Editing an antibody against UDP-N-acetylenolpyruvoylglucosamine reductase

A phenylalanine stands out at this site, at the start of a helix rich in arginine and lysine. It belongs to the target, UDP-N-acetylenolpyruvoylglucosamine reductase from Oceanobacillus, whose sequence here may cover only one domain. The binder was an antibody Fv with heavy (HC) and light (LC) chains, each numbered sequentially. All structures and binding effects described here were computed, not measured in a laboratory.

Target: MKISSDILTPRDGNLKRPSQTNNASFQNLVQTQSEQLKTQEFTQMVKQITEQGDKLSRYRSFRELVKFKRMVKGFLEKATSEGYLLEKKQSFGMQGSRQLSTVKIIDEKIAKLAEDLMDEEKKTIDILGLIGEIKGLLVNIYT

Starting design: VH: QVQLVQSGAEVKKPGSSVKVSCKASGYNFTGYAIHWVRQAPGQGLEWMGWIYLDPEEEQYNEKFKGRVTITADKSTSTAYMELSSLRSEDTAVYYCARDSVGREYWGQGTTVTVSS VL: DIQMTQSPSSLSASVGDRVTITCKASQNIDNELAWYQQKPGKAPKSLISSASSLQSGVPSRFSGSGSGTDFTLTISSLQPEDFATYFCQQYYIDSYTFGQGTKVEIK

The predicted pose of the binder on its target:
């Protein structure tokens, strides 16, 4: 991290008087690193959602279901605010129909998950499978 | 055939303690949390706390958090609730329940009477 | 804590009547609400979770609706075995709370 910081933090002497070309390159580098930080943030959220999903598959409690749902909702809210999903009002008559379909599918799978947790015939592998489907949809949003 | 079988009725004096047991059968005991709920005569239900079993973790209703202790013995598949410094208003039926989404199973209840 | 307020506290109804019980949360709880039935001398029995999802084996005359703060349990055609006390419960936060109950009596 600090080894590459000379490009990110212009305290380096070779950046004291950047040319117009160097300014454009610096701005592109900062933008690229900002995008990588956002991707890392979403990846960390998916990791946490996966860990909570594993706990839910073992305990099947109200508490663990509520935590899982909130983590997924928080992911979707953040993805909307960062521009990876369209807001509902902006989605009419555009490619937003595919984005709305993805959110709707995730909501439907969460409802199905709650139903399957109620069903004693559903095994841990079935619960983990549905959680895996949700995870895959979340990853597709930002990748 | 999930079952939760609780210990028998207790009559206690003010200031003493009571420990109610809840023996579980018919499912993987460590796979679900157990929570305790009480119901005073003619009153509604009052949540007291829960215990998760693997790893062991407890949380208590703030109202009871100095007087209630919830424990479990995994080897006997039995949960326990101990309430100390008993008062007359602690007279109630005490229930254990398996915490699961839409499939909660309840014990038969244990009547605890606190009287002089 | 989240307070759960039920209405009415009691009601009298005849077999075949439509019965409606309401439950109001002191803050938004999304759909994280359950309904229970309790008969005299018995432990509560789960009827509904997620505001509207019926437990397996619960008759279809029971239905639940609502989200946010306002929730309703409806019995579309009351039967003799439905005379009981009904409770709502939130599980939105770890400190669960119940409504005070609604007693349904035969008229």
């Amino acid at each position: 991290m600090k080894i590459s910081s000379d490009i990110l933090t212009p305290r380096d002497g070779n950046l004291k008087r950047p040319s117009q070309t160097n300014n454009a390159s610096f701005q592109n580098l900062v933008q690229t690193q900002s995008e990588q930080l956002k991707t890392q943030e979403f990846t960390q959220m998916v990791k946490q959602i996966t860990e909570q999903g594993d706990k839910l598959s073992r305990y099947r409690s109200f508490r663990e279901l509520v935590k899982f749902k909130r983590m997924v909702k928080g992911f979707l809210e953040k993805a909307t605010s960062e521009g990876y999903l369209l807001e509902k009002k902006q989605s009419f008559g555009m490619q937003g129909s595919r984005q709305l379909s993805t959110v709707k599918i995730i909501d439907e799978k969460i409802a199905k998950l709650a139903e399957d947790l109620m069903d004693e015939e559903k095994k841990t592998i079935d619960i983990l499978g549905l959680i895996g489907e949700i995870k895959g949809l979340l990853v597709n949003i930002y990748t | 055939q999930v079952q939760l079988v609780q210990s028998g009725a207790e009559v206690k004096k003010p200031g003493s303690s009571v420990k109610v047991s809840c023996k579980a059968s018919g499912y993987n005991f460590t796979g679900y949390a157990i929570h305790w709920v009480r119901q005073a005569p003619g009153q509604g239900l009052e949540w007291m706390g829960w215990i998760y079993l693997d790893p062991e973790e407890e949380q208590y209703n703030e109202k009871f958090k100095g007087r209630v202790t919830i424990t479990a013995d995994k080897s006997t598949s039995t949960a326990y609730m101990e309430l100390s410094s008993l008062r007359s208003e602690d007279t109630a039926v005490y229930y254990c329940a398996r915490d699961s989404v839409g499939r909660e199973y309840w014990g038969q209840g244990t009547t605890v009477t606190v009287s002089s | 804590d989240i307070q759960m307020t039920q209405s009415p506290s009691s009601l009298s109804a005849s077999v075949g009547d439509r019965v409606t019980i309401t439950c109001k949360a002191s803050q938004n709880i999304d759909n994280e609400l359950a309904w229970y039935q309790q008969k005299p001398g018995k432990a509560p029995k789960s009827l509904i979770s997620s505001a509207s999802s019926l437990q397996s084996g619960v008759p279809s005359r029971f239905s639940g609706s609502g989200s946010g703060t306002d929730f309703t349990l409806t019995i579309s055609s009351l039967q003799p075995e439905d005379f009981a006390t009904y409770f709502c419960q939130q599980y939105y936060i770890d400190s669960y709370t119940f409504g005070q109950g609604t007693k349904v009596e035969i008229k």

Each round edited the working design, the best so far, and was compared with it.

Round 1. HC Y52->S brought a large predicted loss. In CDR-H2, the tyrosine had rested against the target's Y59 and E64 and hydrogen-bonded to S61 and E64. With serine, the complex could not be modelled reliably. So short a side chain probably could not span the gap.

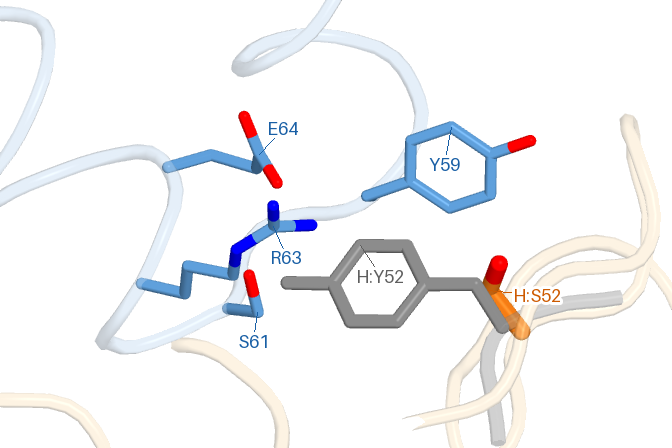
HC Y52->S is overlaid on the earlier pose near Y59, S61, R63 and E64, with the old side chain gray, the new one orange and target residues blue. These views use one predicted model apiece and draw its polar contacts as dashes; the text follows the consensus of the predictions, so the two can differ.

Round 2. LC D94->Y was predicted to weaken binding severely. This CDR-L3 aspartate had formed a salt bridge with the target's R63, and the variant found no dependable pose. Tyrosine removed the complementary charge and added bulk, either of which could have been responsible.

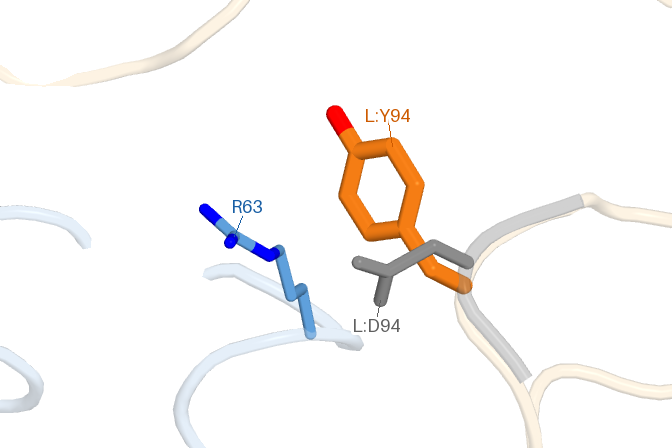
LC D94->Y is overlaid on the earlier pose beside target R63.

Round 3. HC Y52->E / LC Y91->R ranked higher and became the working design. Glutamate gave up the tyrosine's hydrogen bonds but still touched the target's Y59 and formed salt bridges with K55 and R63. Its reach and charge plausibly suited this basic patch, despite the like-charged target E64 nearby. LC R91 kept contact with the target's F62 but lost V66. Neither edit was tested alone, so the credit was shared.

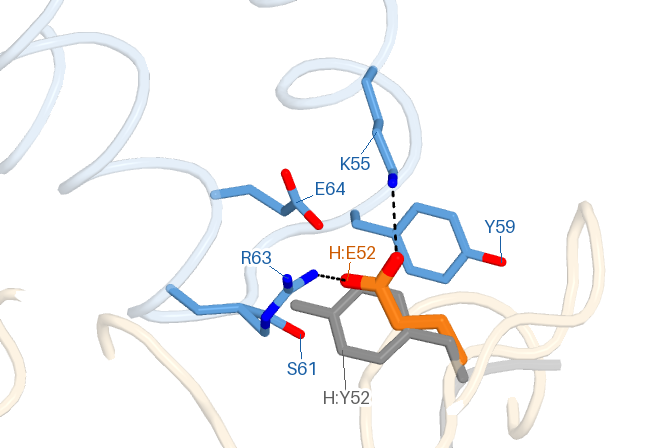
HC Y52->E is shown with target K55, Y59, S61, R63 and E64.

Round 4. HC Y32->L was predicted to diminish binding. The CDR-H1 tyrosine had lain against the target's R60, whereas leucine touched Y59 and S61. Backbone hydrogen bonds from neighbouring HC G31 and A33 disappeared, suggesting that the flat ring had helped seat the loop.

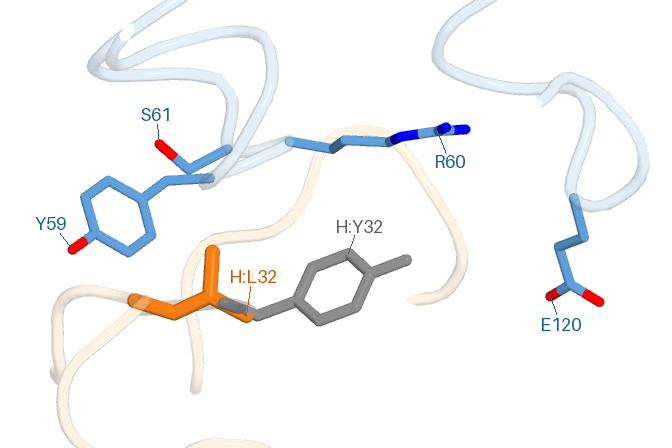
HC Y32->L is shown with target Y59, R60, S61 and E120.

Round 5. HC Y32->F / HC L53->I / HC V101->A / LC D94->N ranked far lower. HC F32 preserved the packing on the target's R60, but HC I53 lost a backbone hydrogen bond to Y59. HC A101, in CDR-H3, still met the target's L65 and L117 but no longer reached F62 or M118. Neutral LC N94 gave up salt bridges to R63 and K67. Reduced hydrophobic contact and lost charge pairing were both plausible causes, though no edit could be singled out.

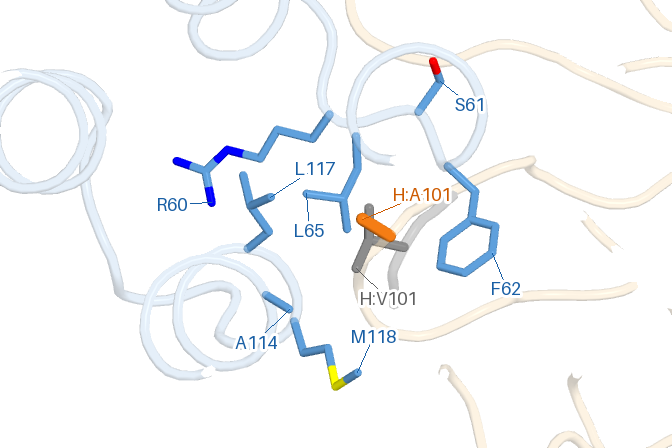
HC V101->A is shown with target R60, S61, F62, L65, L117 and M118.

Round 6. LC Y96->H left predicted binding about the same and was not kept. The CDR-L3 tyrosine had touched the target's R63 and hydrogen-bonded to its backbone, while histidine made no lasting contact. New interactions elsewhere, including a salt bridge from HC E57 to R63, may have compensated.

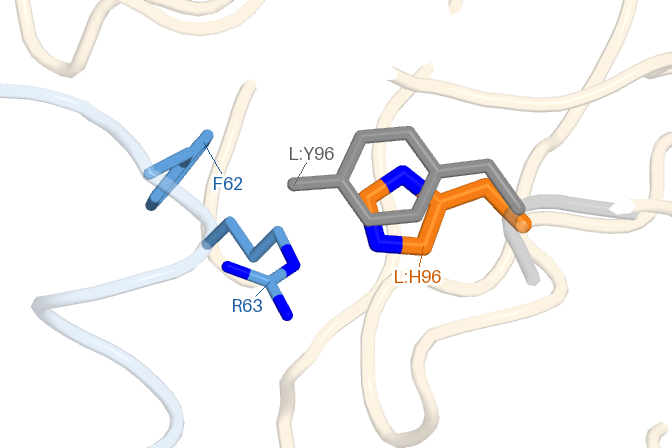
LC Y96->H is shown beside target F62 and R63.

Round 7. HC N28->D gave a predicted gain and was carried forward. The CDR-H1 asparagine had made no stable contact, but aspartate packed against the target's Y59 and hydrogen-bonded to it. A carboxylate is a good acceptor for a tyrosine hydroxyl. The pose also shifted, bringing HC Y32 onto Y59 and S61 and switching an HC E52 salt bridge from K55 to K67, so the benefit may have been spread across the interface.

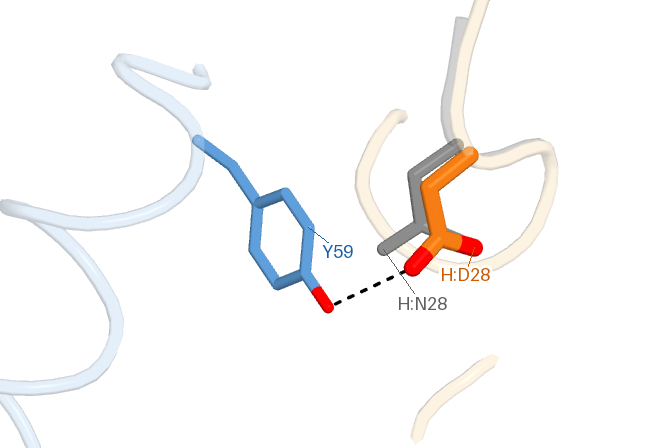
HC N28->D is shown near target Y59, with the old binder overlaid on the new pose.

Round 8. LC Y96->R produced a large predicted loss. Tyrosine had by now been touching the target's F62 and hydrogen-bonding to R63, and arginine only grazed them. The pose moved, and HC D28 and Y32 lost their hold on Y59. Since mostly neutral histidine had been tolerated earlier, positive charge beside R63 was a likelier cause than the missing tyrosine.

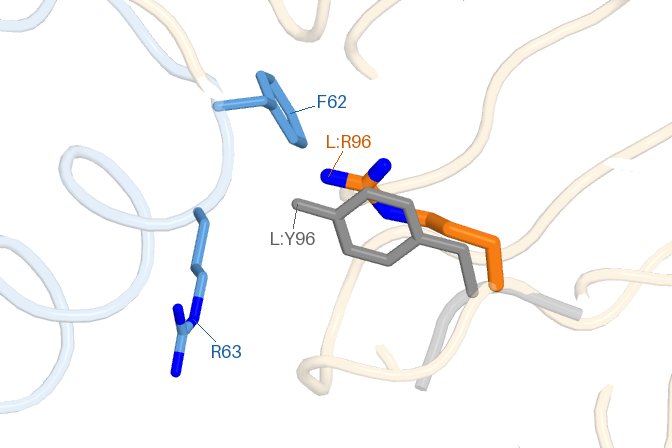
LC Y96->R is shown near target F62 and R63, with the old binder overlaid on the new pose.

Round 9. HC V101->L / HC R103->K / LC S50->V / LC S53->T was predicted to boost binding and became the working design. HC L101 retained the backbone hydrogen bond to the target's R60 and the packing on F62, L65 and L117, and added S61. In CDR-L2, V50 met the target's F62 and A114, where serine had made no steady contact. LC T53 touched M118 as serine had, and HC 103 stayed clear of the target. Fuller coverage of the hydrophobic patch probably helped, although the edits were not separated.

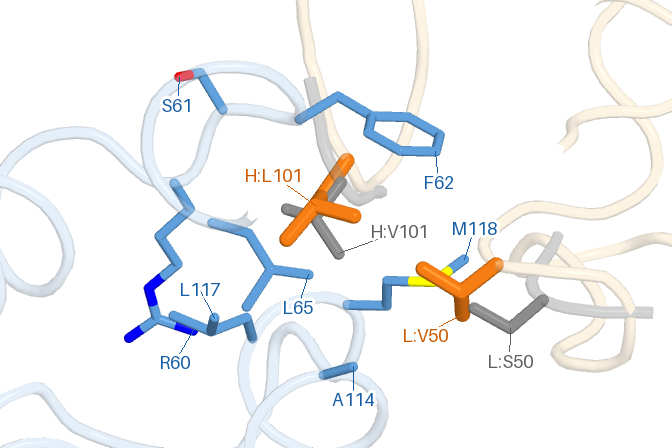
HC V101->L and LC S50->V are shown with target F62, L65, A114, L117 and M118.

Round 10. HC E58->T / HC G102->N ranked about level and was set aside. HC 58 did not engage the target in either form. HC N102 packed on the target's M118, which glycine had only brushed, and hydrogen-bonded to its backbone. HC K103 also gained a salt bridge to E120. The contacts did not explain why these additions brought no predicted benefit.

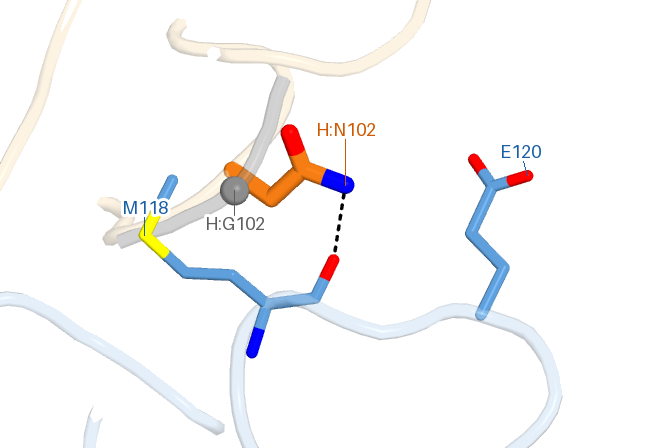
HC G102->N is shown with target M118 and E120.

Round 11. HC D99->F was predicted to weaken binding sharply. The CDR-H3 aspartate had nestled against the target's F62 and R63, hydrogen-bonding to the R63 backbone. Phenylalanine held none of these contacts. Its ring could not replace that bond and was probably too bulky for the space.

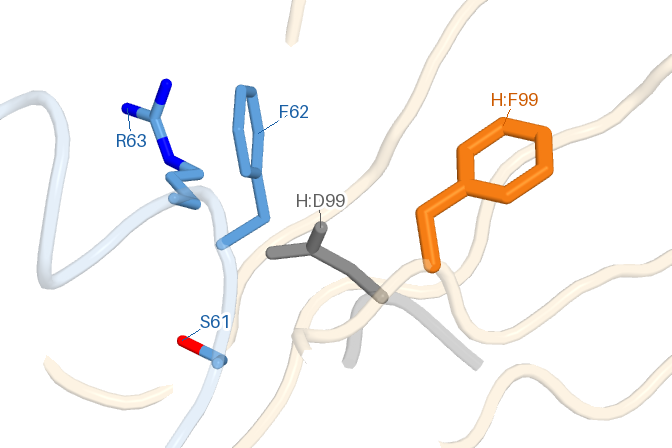
HC D99->F is shown with target S61, F62 and R63.

Round 12. HC G31->E / LC D30->V ranked much lower. HC E31 pressed against the target's Y59, which glycine had hardly touched, while HC D28 lost its contacts there. In CDR-L1, valine abolished the aspartate's salt bridge to the target's K69. Crowding at Y59, the lost charge pair or both could have accounted for the drop.

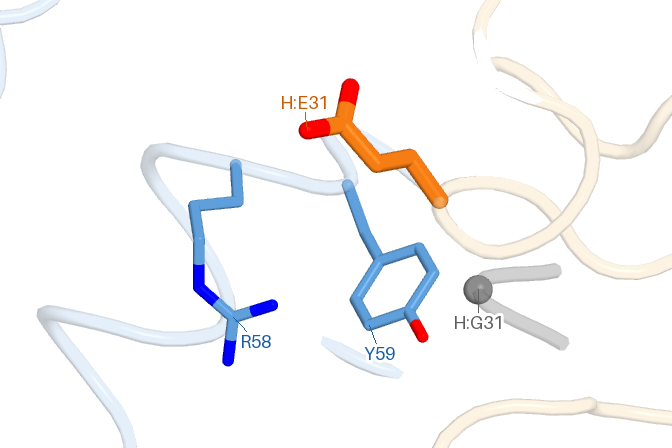
HC G31->E is shown with target R58 and Y59.

Round 13. LC E32->D / LC V50->S gave a predicted loss. The glutamate had lain across the target's F62 and V66 and paired with K69 and R70, but the shorter aspartate kept only K69. LC S50 lost F62 and scarcely reached A114. Both edits withdrew packing from F62, a plausible common cause, though their shares were unknown.

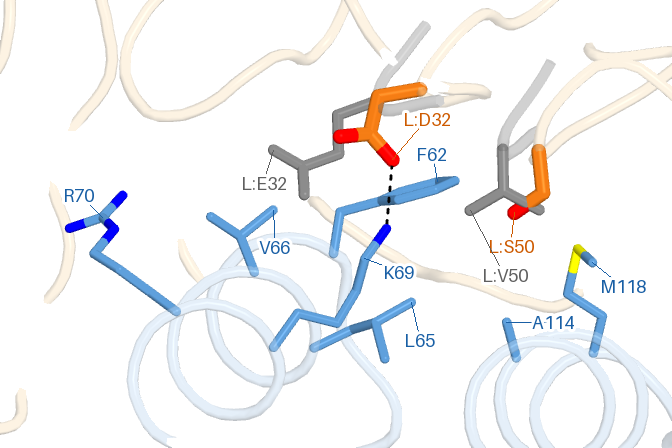
LC E32->D and LC V50->S are shown with target F62, V66, K69, R70 and A114.

Round 14. HC E58->T / LC S95->H made no clear difference to predicted binding and was not retained. Neither position held the target before or after. LC Y96 gained a hydrogen bond to the target's R63, without evident benefit.

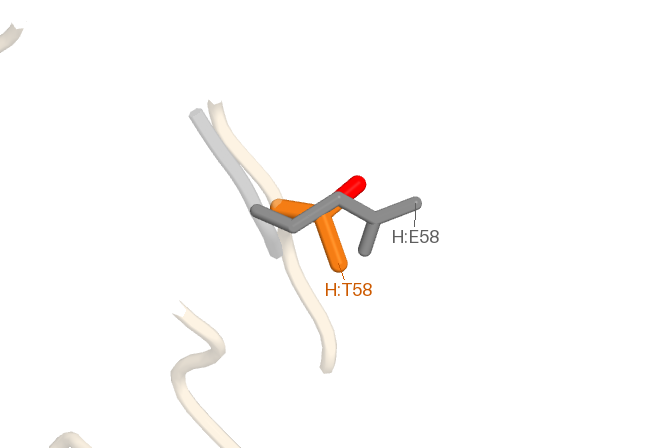
HC E58->T is shown with no target residue close enough to draw.

Round 15. HC L101->W brought a steep predicted loss. Leucine had fitted among the target's S61, F62, L65 and L117 while its backbone bonded to R60. Tryptophan yielded no trustworthy pose, suggesting that its large, rigid ring system overfilled a space that accepted valine or leucine.

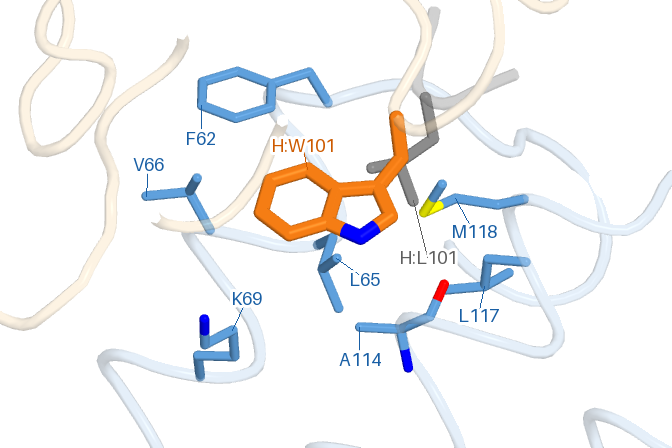
HC L101->W is shown with target F62, L65, V66, A114 and L117.

Round 16. HC E58->T left the ranking essentially unchanged and was not adopted. Neither glutamate nor threonine made a steady contact from this CDR-H2 position, consistent with its charge mattering little at a distance from the target.

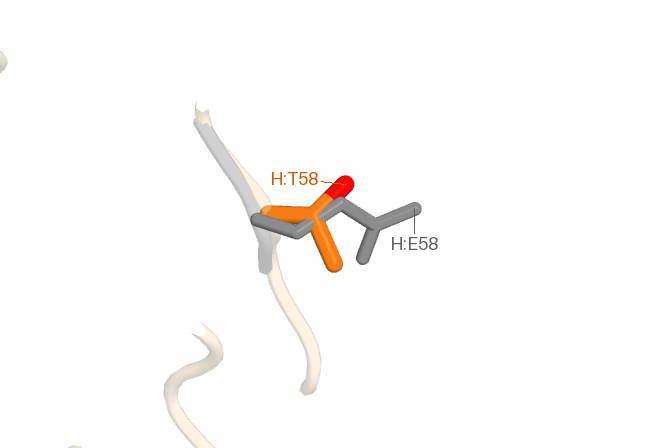
HC E58->T is shown without any target residue in drawing range.

The best design overall came from round 9. It carried HC N28->D / Y52->E / V101->L / R103->K and LC S50->V / S53->T / Y91->R. It ranked far higher than the start, and its interface was predicted with confidence.

Final design: VH: QVQLVQSGAEVKKPGSSVKVSCKASGYDFTGYAIHWVRQAPGQGLEWMGWIELDPEEEQYNEKFKGRVTITADKSTSTAYMELSSLRSEDTAVYYCARDSLGKEYWGQGTTVTVSS VL: DIQMTQSPSSLSASVGDRVTITCKASQNIDNELAWYQQKPGKAPKSLISVASTLQSGVPSRFSGSGSGTDFTLTISSLQPEDFATYFCQQRYIDSYTFGQGTKVEIK

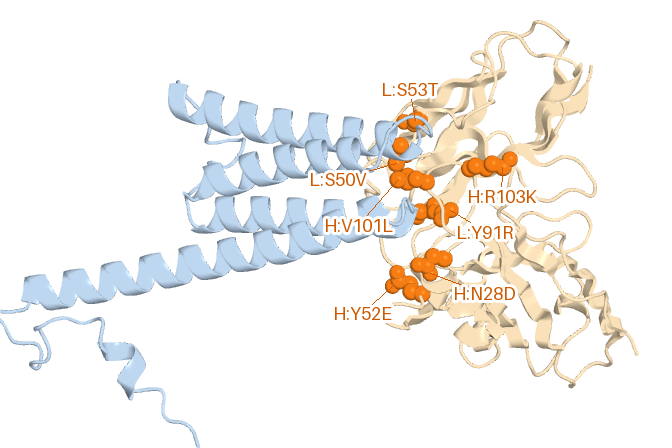
The final complex is shown with the target pale blue, the binder pale orange and the changed side chains as orange spheres.

The predictions favor a binder that covers the target's F62 and the adjoining L65, A114 and L117 with moderately sized aliphatic side chains, leucine at HC 101 and valine at LC 50. Around that patch they favor acids with enough reach: HC E52 for the target's R63 and K67, LC E32 for K69 and R70, and LC D30 for K69. Aspartate also looked suited to HC 28, against the target's Y59, and HC 99, against the R63 backbone, with tyrosine preferred over leucine at HC 32. Some of these preferences rest on combined edits.

The predictions argue against bulky rings at HC 99 and 101, a very short side chain at HC 52, and arginine at LC 96. Replacing LC D94 also fared poorly, although its salt bridges were absent from the final model. Edits at HC 58, 102 and LC 95 offered no predicted advantage.